# Reading a nanobody interface, one mutant at a time

The target, a DUF4159 domain-containing protein: MSGAGNIILNDDEAAILRRYLLNGGFMMVDDFWGQTEWDGFCRAMKRVFPDREPVDLRRGHPIFHCLFNLPNDLSLQTPNMPFAVRNRNTGITWEDDHDGGNTREVHFRAIFDDKGRMMVIICHNTDNGDGWEEESSDPWFFSEFSEKKNYPLGFNIIFYAMTH

The starting binder, a nanobody: QVKLQESGGGLVQPGGSLRLSCASSVPHFINALMGWYRQAPGKQRELVAGIVEPSNPSYADSVKGRFTISRDDAKNTVFLQMNSLTTEDTAVYYCNALLLSRYRVLDYWGQGTQVTVSS

Modelled complex:
Amino acid sequence: MSGAGNIILNDDEAAILRRYLLNGGFMMVDDFWGQTEWDGFCRAMKRVFPDREPVDLRRGHPIFHCLFNLPNDLSLQTPNMPFAVRNRNTGITWEDDHDGGNTREVHFRAIFDDKGRMMVIICHNTDNGDGWEEESSDPWFFSEFSEKKNYPLGFNIIFYAMTH
Amino acid sequence: QVKLQESGGGLVQPGGSLRLSCASSVPHFINALMGWYRQAPGKQRELVAGIVEPSNPSYADSVKGRFTISRDDAKNTVFLQMNSLTTEDTAVYYCNALLLSRYRVLDYWGQGTQVTVSS
Repeated sequence: MSGAGNIILNDDEAAILRRYLLNGGFMMVDDFWGQTEWDGFCRAMKRVFPDREPVDLRRGHPIFHCLFNLPNDLSLQTPNMPFAVRNRNTGITWEDDHDGGNTREVHFRAIFDDKGRMMVIICHNTDNGDGWEEESSDPWFFSEFSEKKNYPLGFNIIFYAMTH
Repeated sequence: QVKLQESGGGLVQPGGSLRLSCASSVPHFINALMGWYRQAPGKQRELVAGIVEPSNPSYADSVKGRFTISRDDAKNTVFLQMNSLTTEDTAVYYCNALLLSRYRVLDYWGQGTQVTVSS
């Protein structure tokens, strides 16, 4: 799921999503930035899980190490490709043009079922999906983000979900 | 239609070596996670090795130092060099390709090749 800060779920859609997730489904949420979009996502997810809260994942979590090892000091923040290219000489990776501030820190959060299975992985302040672009990607962006961060993390997430 | 075809399996004595190959018609092979899994009788399928970036392969603990995964992107082929084999390595070995995009995850499996380590 990309652009999750603008999602609005009616009661039927929320019930379908709740049933899917509780029955072994998995959802990845990506590419939403800042506090306003976080709040919008949380409002939508409260309709799915009124009784659950997203939990912060620390960098020691298996999702960062289970298949490929992502060093703890490697920033996992990826802006969209045009933003990254414009900022290659500044090193800025946070998309600061989103409402409500709080774009600087990447947060990985999860929602678990009652048995500790991860149902939802929430990638706030990062755009992994832009890193999974094909050959038309900017070569510098591909080398610095796709290869170093987005593919190893994406494959870790999918492998973790498939084995847990 | 995408196909993965394993070859190189067979019977080998303990301490021996085998090299498995997997020929692939997977689209965008260079960006795929290519992997080898194995399934011994009565056990669940388990990861043996995986590779996307040639300099950063991943291995199961049980095979580290004995097995080497590699890929030839020009030939769309992935390999598993298996050295110092033991009877515990006896299994059907499967080639797997995982493709990741913004909208979906695609996985493809080969039919498997038997490796038997026996005196």

The target site has a hydrophobic surface formed by helix residues Trp132, Phe142, Tyr151, Gly154, Phe155, Ile158 and Phe159 and loop residues Leu67 and Phe68. It also includes the acidic Asp31, Asp127, Asp130, Glu133, Glu134, Glu135 and Glu147. The nanobody meets it with its three binding loops (CDR1, CDR2 and CDR3) and framework residue Leu47.

All structures and binding outcomes here are computed rather than measured. Numbering runs sequentially along each chain, not by an antibody scheme. Every substitution is in the binder, and each mutant is built on and compared with the current lead, initially the starting nanobody.

## 1. Gly50Leu

What happens when Gly50Leu adds a side chain in CDR2?

Prediction: Computed binding goes down, so glycine stays. Gly50 has no steady target contact, whereas leucine reaches target Leu67. However, binder Ser58 loses its hydrogen bond to the Leu67 backbone, binder Asn31 loses its bond to target Glu134, and binder Leu33 leaves target Phe68. The added bulk probably unsettles the surrounding fit.

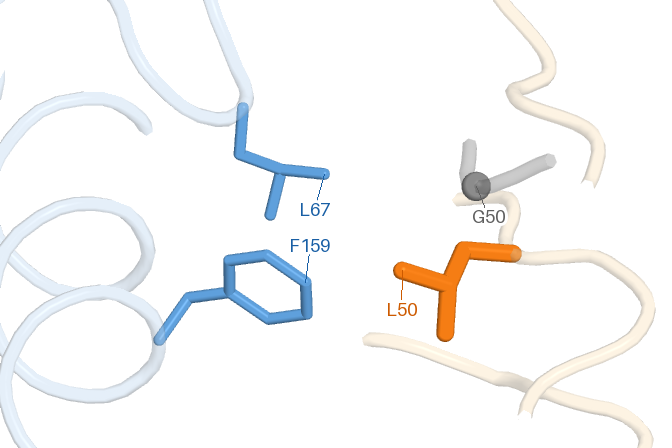
Gly50Leu beside target Leu67 and Phe159, with the old side chain in gray, the new one in orange and target residues in blue. The close-ups each come from a single predicted structure, whose polar contacts are dashed; the text goes by what most predictions agree on, which may be fewer bonds.

## 2. Pro57Thr

How does the binder respond to Pro57Thr in CDR2?

Prediction: Predicted affinity increases, and this mutant becomes the current lead. Proline makes no lasting contact, while threonine grazes target Phe68 and binder Asn56 now rests against the same ring. Removing proline's backbone constraint may let the loop settle closer.

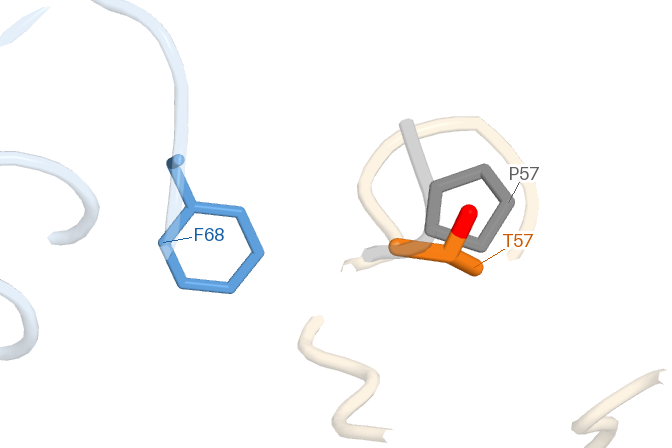
Pro57Thr beside target Phe68.

## 3. Arg102Asn

What follows when Arg102Asn puts a short, neutral amide in CDR3?

Prediction: Computed binding goes down, and arginine is retained. In the current lead, Arg102 forms salt bridges with target Asp31, Asp127, Asp130 and Glu133, hydrogen-bonds to Ser2 and lies against Gly129. Asparagine only brushes target Trp132 and Glu133. New contacts from binder Leu100 to target Ile158 and from binder Tyr103 to target Asp30 apparently cannot replace the charge pairing.

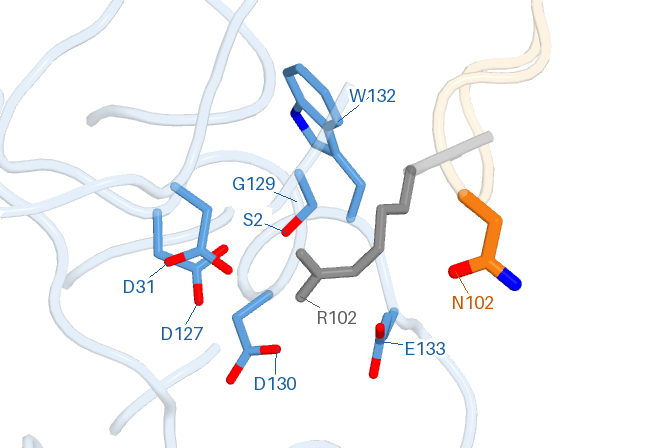
Arg102Asn among target Ser2, Asp31, Asp127, Asp130 and Glu133.

## 4. His28Lys

Does His28Lys, which places a positive charge in CDR1, change anything?

Prediction: Predicted affinity is about the same, and the current lead keeps histidine. A hydrogen bond to target Glu134 gives way to a salt bridge with neighboring Glu135, plausibly an even trade.

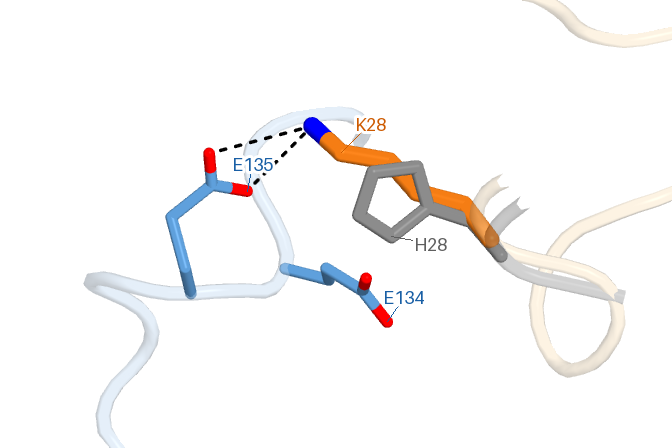
His28Lys with target Glu134 and Glu135.

## 5. Arg102Ile

How does a hydrophobic CDR3 substitution, Arg102Ile, fare?

Prediction: Computed binding goes down sharply, and the mutant is set aside. Isoleucine preserves the contact with target Gly129 but loses the salt bridges and the hydrogen bond to target Ser2. As with asparagine, the likely cost is leaving the acidic cluster without a positive partner.

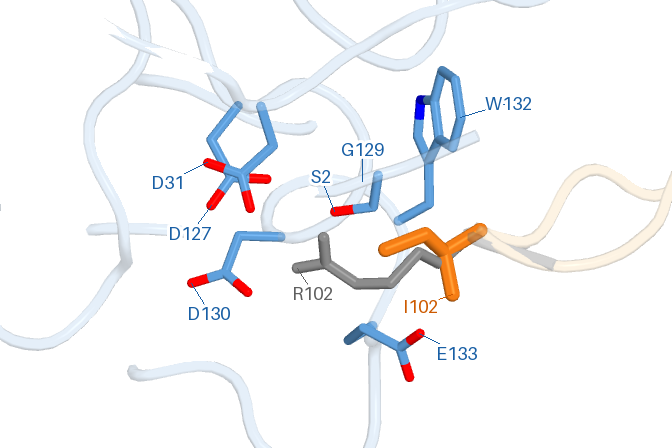
Arg102Ile near target Gly129, Asp31, Asp127, Asp130 and Glu133.

## 6. Thr57Ile + Leu98Glu

What does Thr57Ile + Leu98Glu do across CDR2 and CDR3?

Prediction: Predicted affinity decreases greatly, so neither substitution is kept. In the current lead, Thr57 skims target Phe68, and Leu98 sits against target Phe155 and Ile158. The mutant cannot be placed reliably, leaving its contacts unknown. Burying a carboxylate on that hydrophobic surface could be costly, but the two effects cannot be separated.

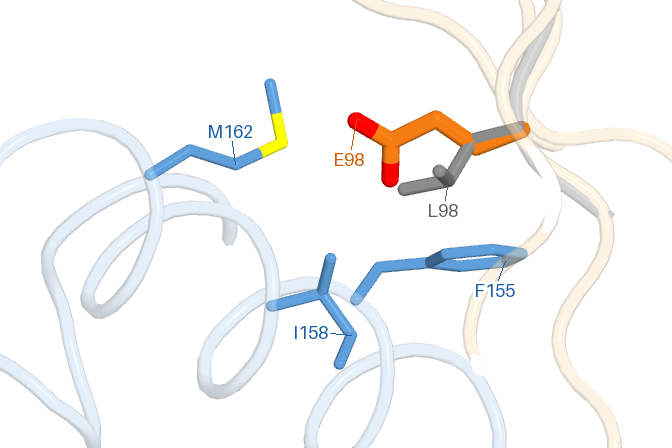
Leu98Glu overlaid on the earlier design's pose, near target Phe155, Ile158 and Met162.

## 7. Ala32Thr + Ser58Glu

What comes of enlarging a CDR1 and a CDR2 residue with Ala32Thr + Ser58Glu?

Prediction: Computed binding goes far down, and the current lead stands. Binder Ala32 lightly touches target Phe155, while Ser58 fits against target Leu67 and Phe68 and hydrogen-bonds to the Leu67 backbone. No dependable arrangement emerges for the mutant. Glutamate may be too long and charged for serine's place, though threonine could also contribute.

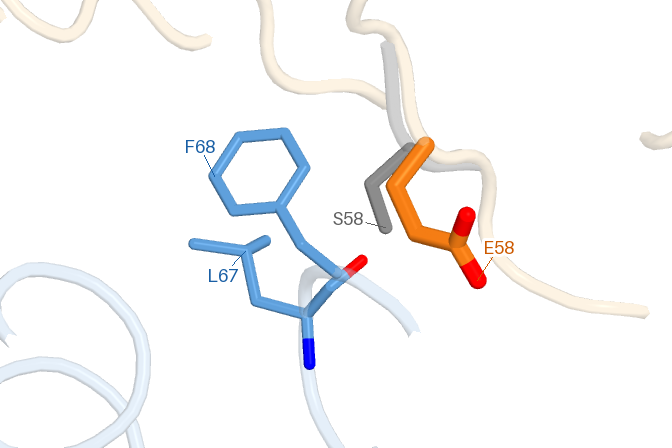
Ser58Glu overlaid on the earlier design's pose, beside target Leu67 and Phe68.

## 8. Asn31Asp + Leu100Gly

Asn31Asp + Leu100Gly adds a charge to CDR1 and removes a CDR3 side chain. What results?

Prediction: There is a large decrease in predicted affinity, and both substitutions are dropped. Binder Asn31 has only glancing contact with target Phe142, Tyr151 and Phe155, whereas Leu100 nestles against target Trp132, Gly154 and Phe155. The mutant's placement is uncertain. Glycine would remove leucine's hydrophobic packing, but its effect is not isolated from aspartate's.

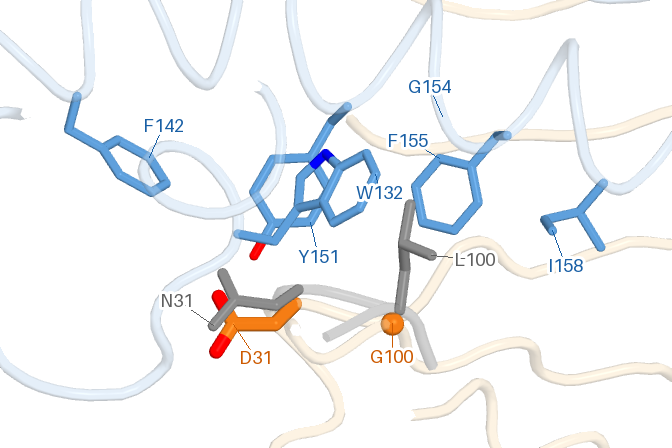
Asn31Asp + Leu100Gly overlaid on the earlier design's pose, with target Trp132, Phe142, Tyr151 and Phe155.

## 9. Asn31Tyr + Leu100Tyr

What if the same positions become aromatic, in Asn31Tyr + Leu100Tyr?

Prediction: Computed binding goes down, leaving the current lead in place. The nanobody is modelled in a different pose. Its Tyr31 meets target Lys115, Gly116, Arg117 and His164, while its Tyr100 meets target Val55, Leu57, His61 and Phe112 and hydrogen-bonds to the Arg58 backbone. The move suggests that one or both rings fit the original site poorly.

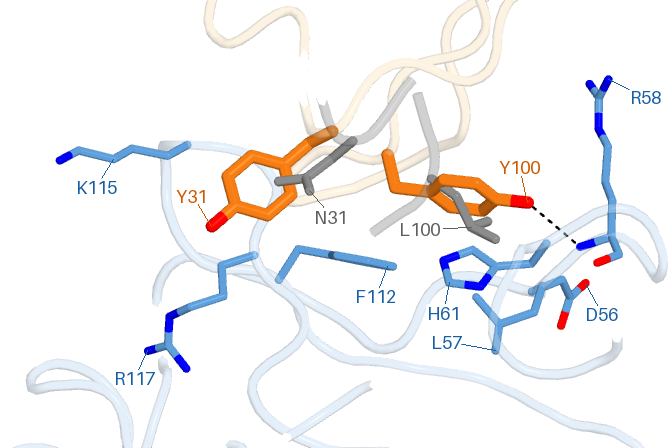
Asn31Tyr + Leu100Tyr, with the old binder overlaid on the new pose, near target Leu57, Arg58, His61, Phe112, Lys115 and Arg117.

## 10. Asn56Ser + Arg102Phe

How does Asn56Ser + Arg102Phe, in CDR2 and CDR3, compare?

Prediction: Predicted affinity decreases, and neither change carries forward. Serine maintains asparagine's contact with target Phe68. Phenylalanine lies against target Gly129 and makes a backbone-to-backbone hydrogen bond with target Trp132. Binder Leu100 also gains target Ile158, and binder Tyr103 gains target Ser2 and Asp30. Arginine's lost salt bridges probably outweigh these gains, although serine's share is unknown.

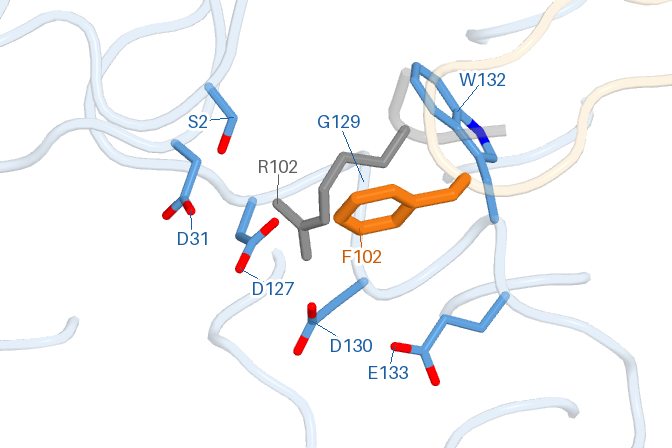
Arg102Phe with target Asp31, Asp127, Gly129, Asp130 and Trp132.

## 11. Glu53Ile

What is the effect of Glu53Ile, which makes an acidic CDR2 position hydrophobic?

Prediction: Computed binding goes up, and Ile53 joins Thr57 in the current lead. Binder Glu53 sits close to the like charge of target Glu147. Isoleucine instead fits against target Phe142 and Glu147, and binder Pro54 also gains contact with Glu147. Relief of repulsion and added packing probably both help.

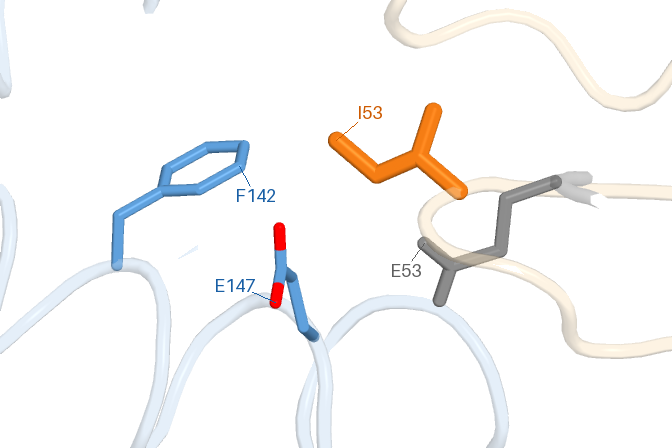
Glu53Ile beside target Phe142 and Glu147.

## 12. Asn56Ser + Leu100Lys

What happens with Asn56Ser + Leu100Lys, which adds a positive charge to CDR3?

Prediction: Predicted affinity decreases steeply, and the pair is discarded. Serine still contacts target Phe68 but lacks the hydrogen bond that binder Asn56 now makes to the target Glu147 backbone. Lysine keeps leucine's contacts with target Trp132 and Phe155 and exchanges Gly154 for Ile158. A charge among hydrophobic residues, the missing bond, or both may be responsible.

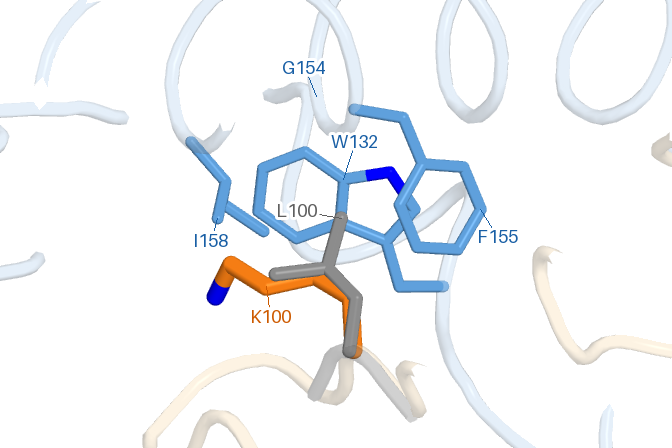
Leu100Lys among target Trp132, Gly154, Phe155 and Ile158.

## 13. Ser58Leu

How does Ser58Leu in CDR2 fare beside the target's hydrophobic loop residues?

Prediction: Computed binding goes down markedly, so serine remains. Leucine still touches target Leu67 and Phe68, but its side chain cannot hydrogen-bond to the Leu67 backbone. Binder Leu47 also loses target Phe159. The position seems to need a small hydroxyl side chain, a reading consistent with the mutant containing Ser58Glu.

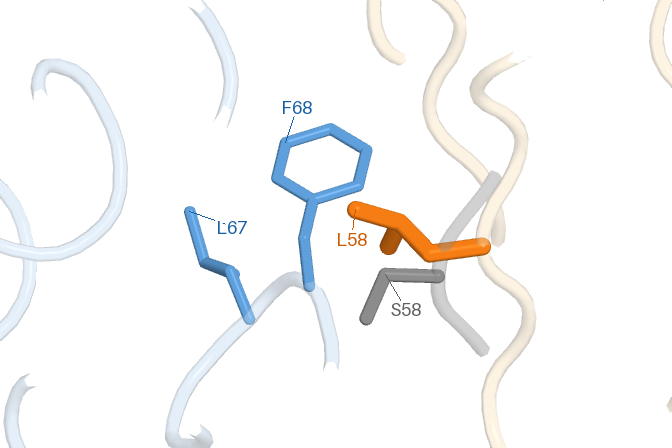
Ser58Leu beside target Leu67 and Phe68.

## 14. Asn31Ile + Val52Ala

Asn31Ile + Val52Ala makes CDR1 more hydrophobic and trims CDR2. What follows?

Prediction: Predicted affinity increases, and both substitutions enter the current lead. Where binder Asn31 rests on target Tyr151, isoleucine reaches Glu134 and Phe142 as well. Alanine preserves valine's contacts with target Phe68 and Phe155, and binder Ile53 gains target Tyr151. Broader coverage of the aromatic surface may explain the gain, but neither substitution can be credited alone.

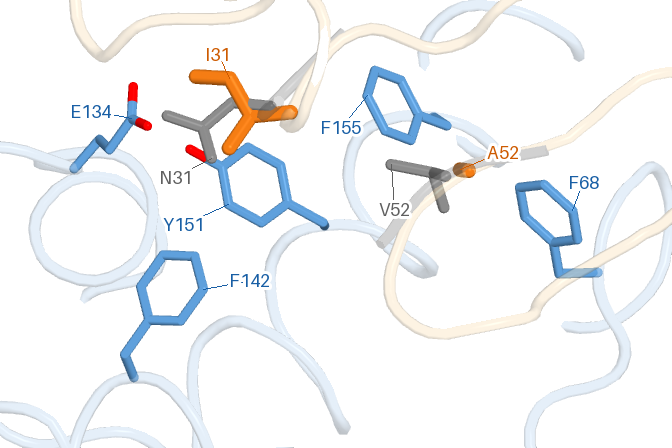
Asn31Ile + Val52Ala with target Phe68, Glu134, Phe142, Tyr151 and Phe155.

## 15. Pro54Ala

What does replacing another CDR2 proline, through Pro54Ala, do?

Prediction: Computed binding holds roughly steady, and proline stays. Its contact with target Glu147 dwindles to a light touch with alanine, suggesting that this packing contributes little.

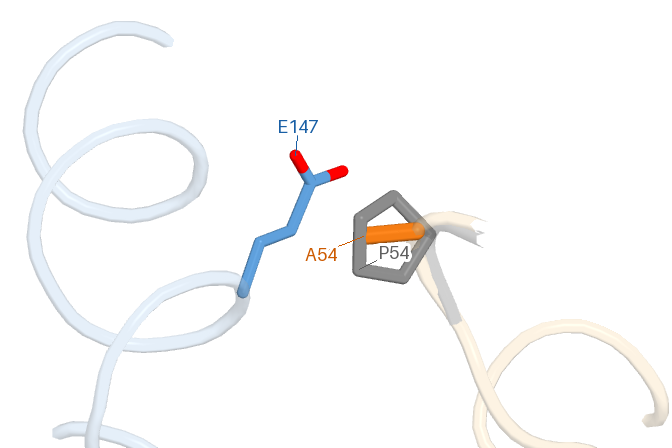
Pro54Ala beside target Glu147.

## 16. Leu33Arg + Leu98Val

What happens when Leu33Arg + Leu98Val replaces leucines in CDR1 and CDR3?

Prediction: Predicted affinity decreases sharply, so both leucines are kept. In the current lead, Leu33 contacts target Leu67, Phe68 and Phe155, and Leu98 contacts target Phe155 and Ile158. The mutant adopts another pose, with both new residues against target Tyr20. Arginine also touches target Gly24 and hydrogen-bonds to the Asn23 and Gly24 backbones. Its charge may be unwelcome at the original hydrophobic site, though valine's effect is not separated.

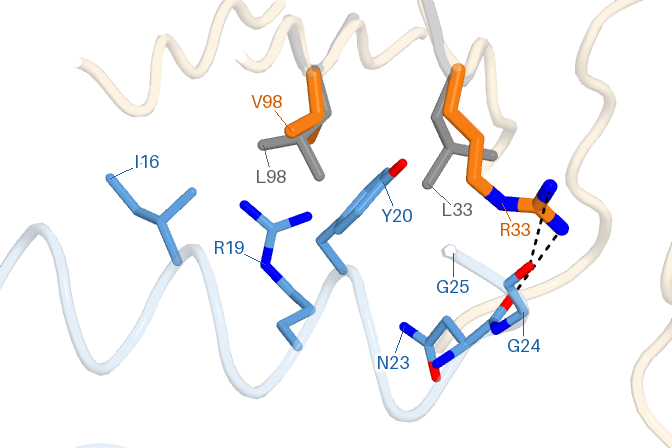
Leu33Arg + Leu98Val, with the old binder overlaid on the new pose, near target Tyr20, Asn23 and Gly24.

## 17. Leu100Pro

How does CDR3 respond to Leu100Pro alone?

Prediction: Computed binding goes down by a wide margin, and leucine remains. Proline retains target Trp132 and Phe155 but trades Gly154 for Tyr151, while binder Leu98 loses target Phe155 and gains Met162. Proline's short, rigid ring probably distorts how the loop sits.

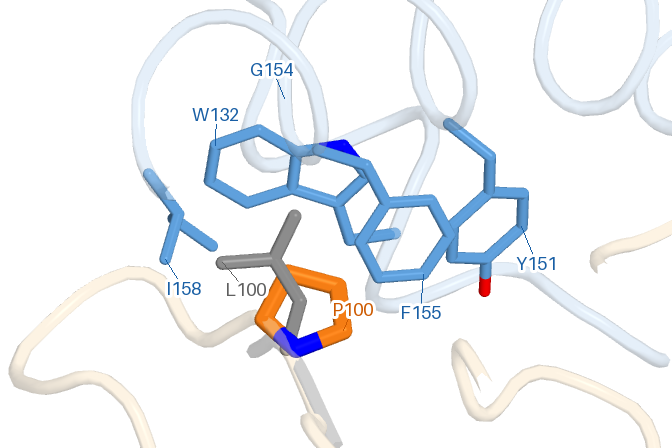
Leu100Pro among target Trp132, Tyr151, Gly154 and Phe155.

## 18. Leu98Tyr

What does an aromatic ring in CDR3, from Leu98Tyr, bring?

Prediction: Predicted affinity is essentially unchanged, and the substitution is not adopted. Tyrosine keeps target Ile158 and exchanges Phe155 for Met162, while binder Leu100 gains target Ile158. One set of hydrophobic contacts appears to stand in for another.

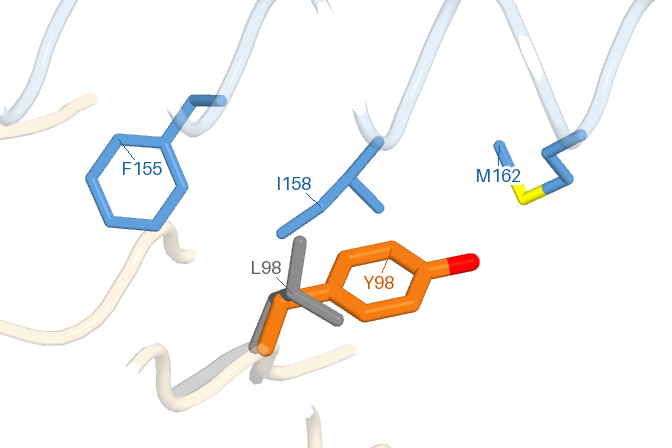
Leu98Tyr with target Phe155, Ile158 and Met162.

## The final design

The best design carries Asn31Ile + Val52Ala + Glu53Ile + Pro57Thr. Its predicted affinity is far higher than the starting nanobody's, and its interface is modelled with confidence.

Its sequence: QVKLQESGGGLVQPGGSLRLSCASSVPHFIIALMGWYRQAPGKQRELVAGIAIPSNTSYADSVKGRFTISRDDAKNTVFLQMNSLTTEDTAVYYCNALLLSRYRVLDYWGQGTQVTVSS

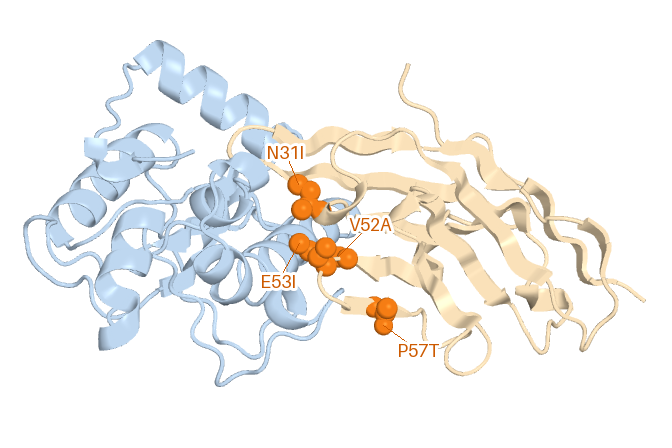
The final complex, with the target in pale blue, the binder in pale orange and side chains that differ from the start as orange spheres.

## What this target wants from a binder

The predictions favor aliphatic side chains over the target's hydrophobic surface. Binder Leu33 covers target Leu67, Phe68 and Phe155, and binder Leu100 covers target Trp132, Gly154 and Phe155, supported by binder Leu47, Leu98 and Val105. Position 98 also tolerates tyrosine. Binder Ile53 and Ile31, the latter tested only alongside Ala52, extend the coverage across target Phe142 and Tyr151.

The favored polar anchors are binder Arg102, whose long, positive side chain reaches target Asp31, Asp127 and Asp130, and binder Ser58, whose small hydroxyl suits the target Leu67 backbone. Threonine is preferred to proline at binder position 57, while His28Lys and Pro54Ala make little difference.

The predictions argue against an acid facing target Glu147, a neutral replacement for binder Arg102, added bulk at binder positions 50 or 58, and proline at 100. Charges at binder positions 33, 98 and 100 also look unfavorable, though that evidence comes only from paired substitutions.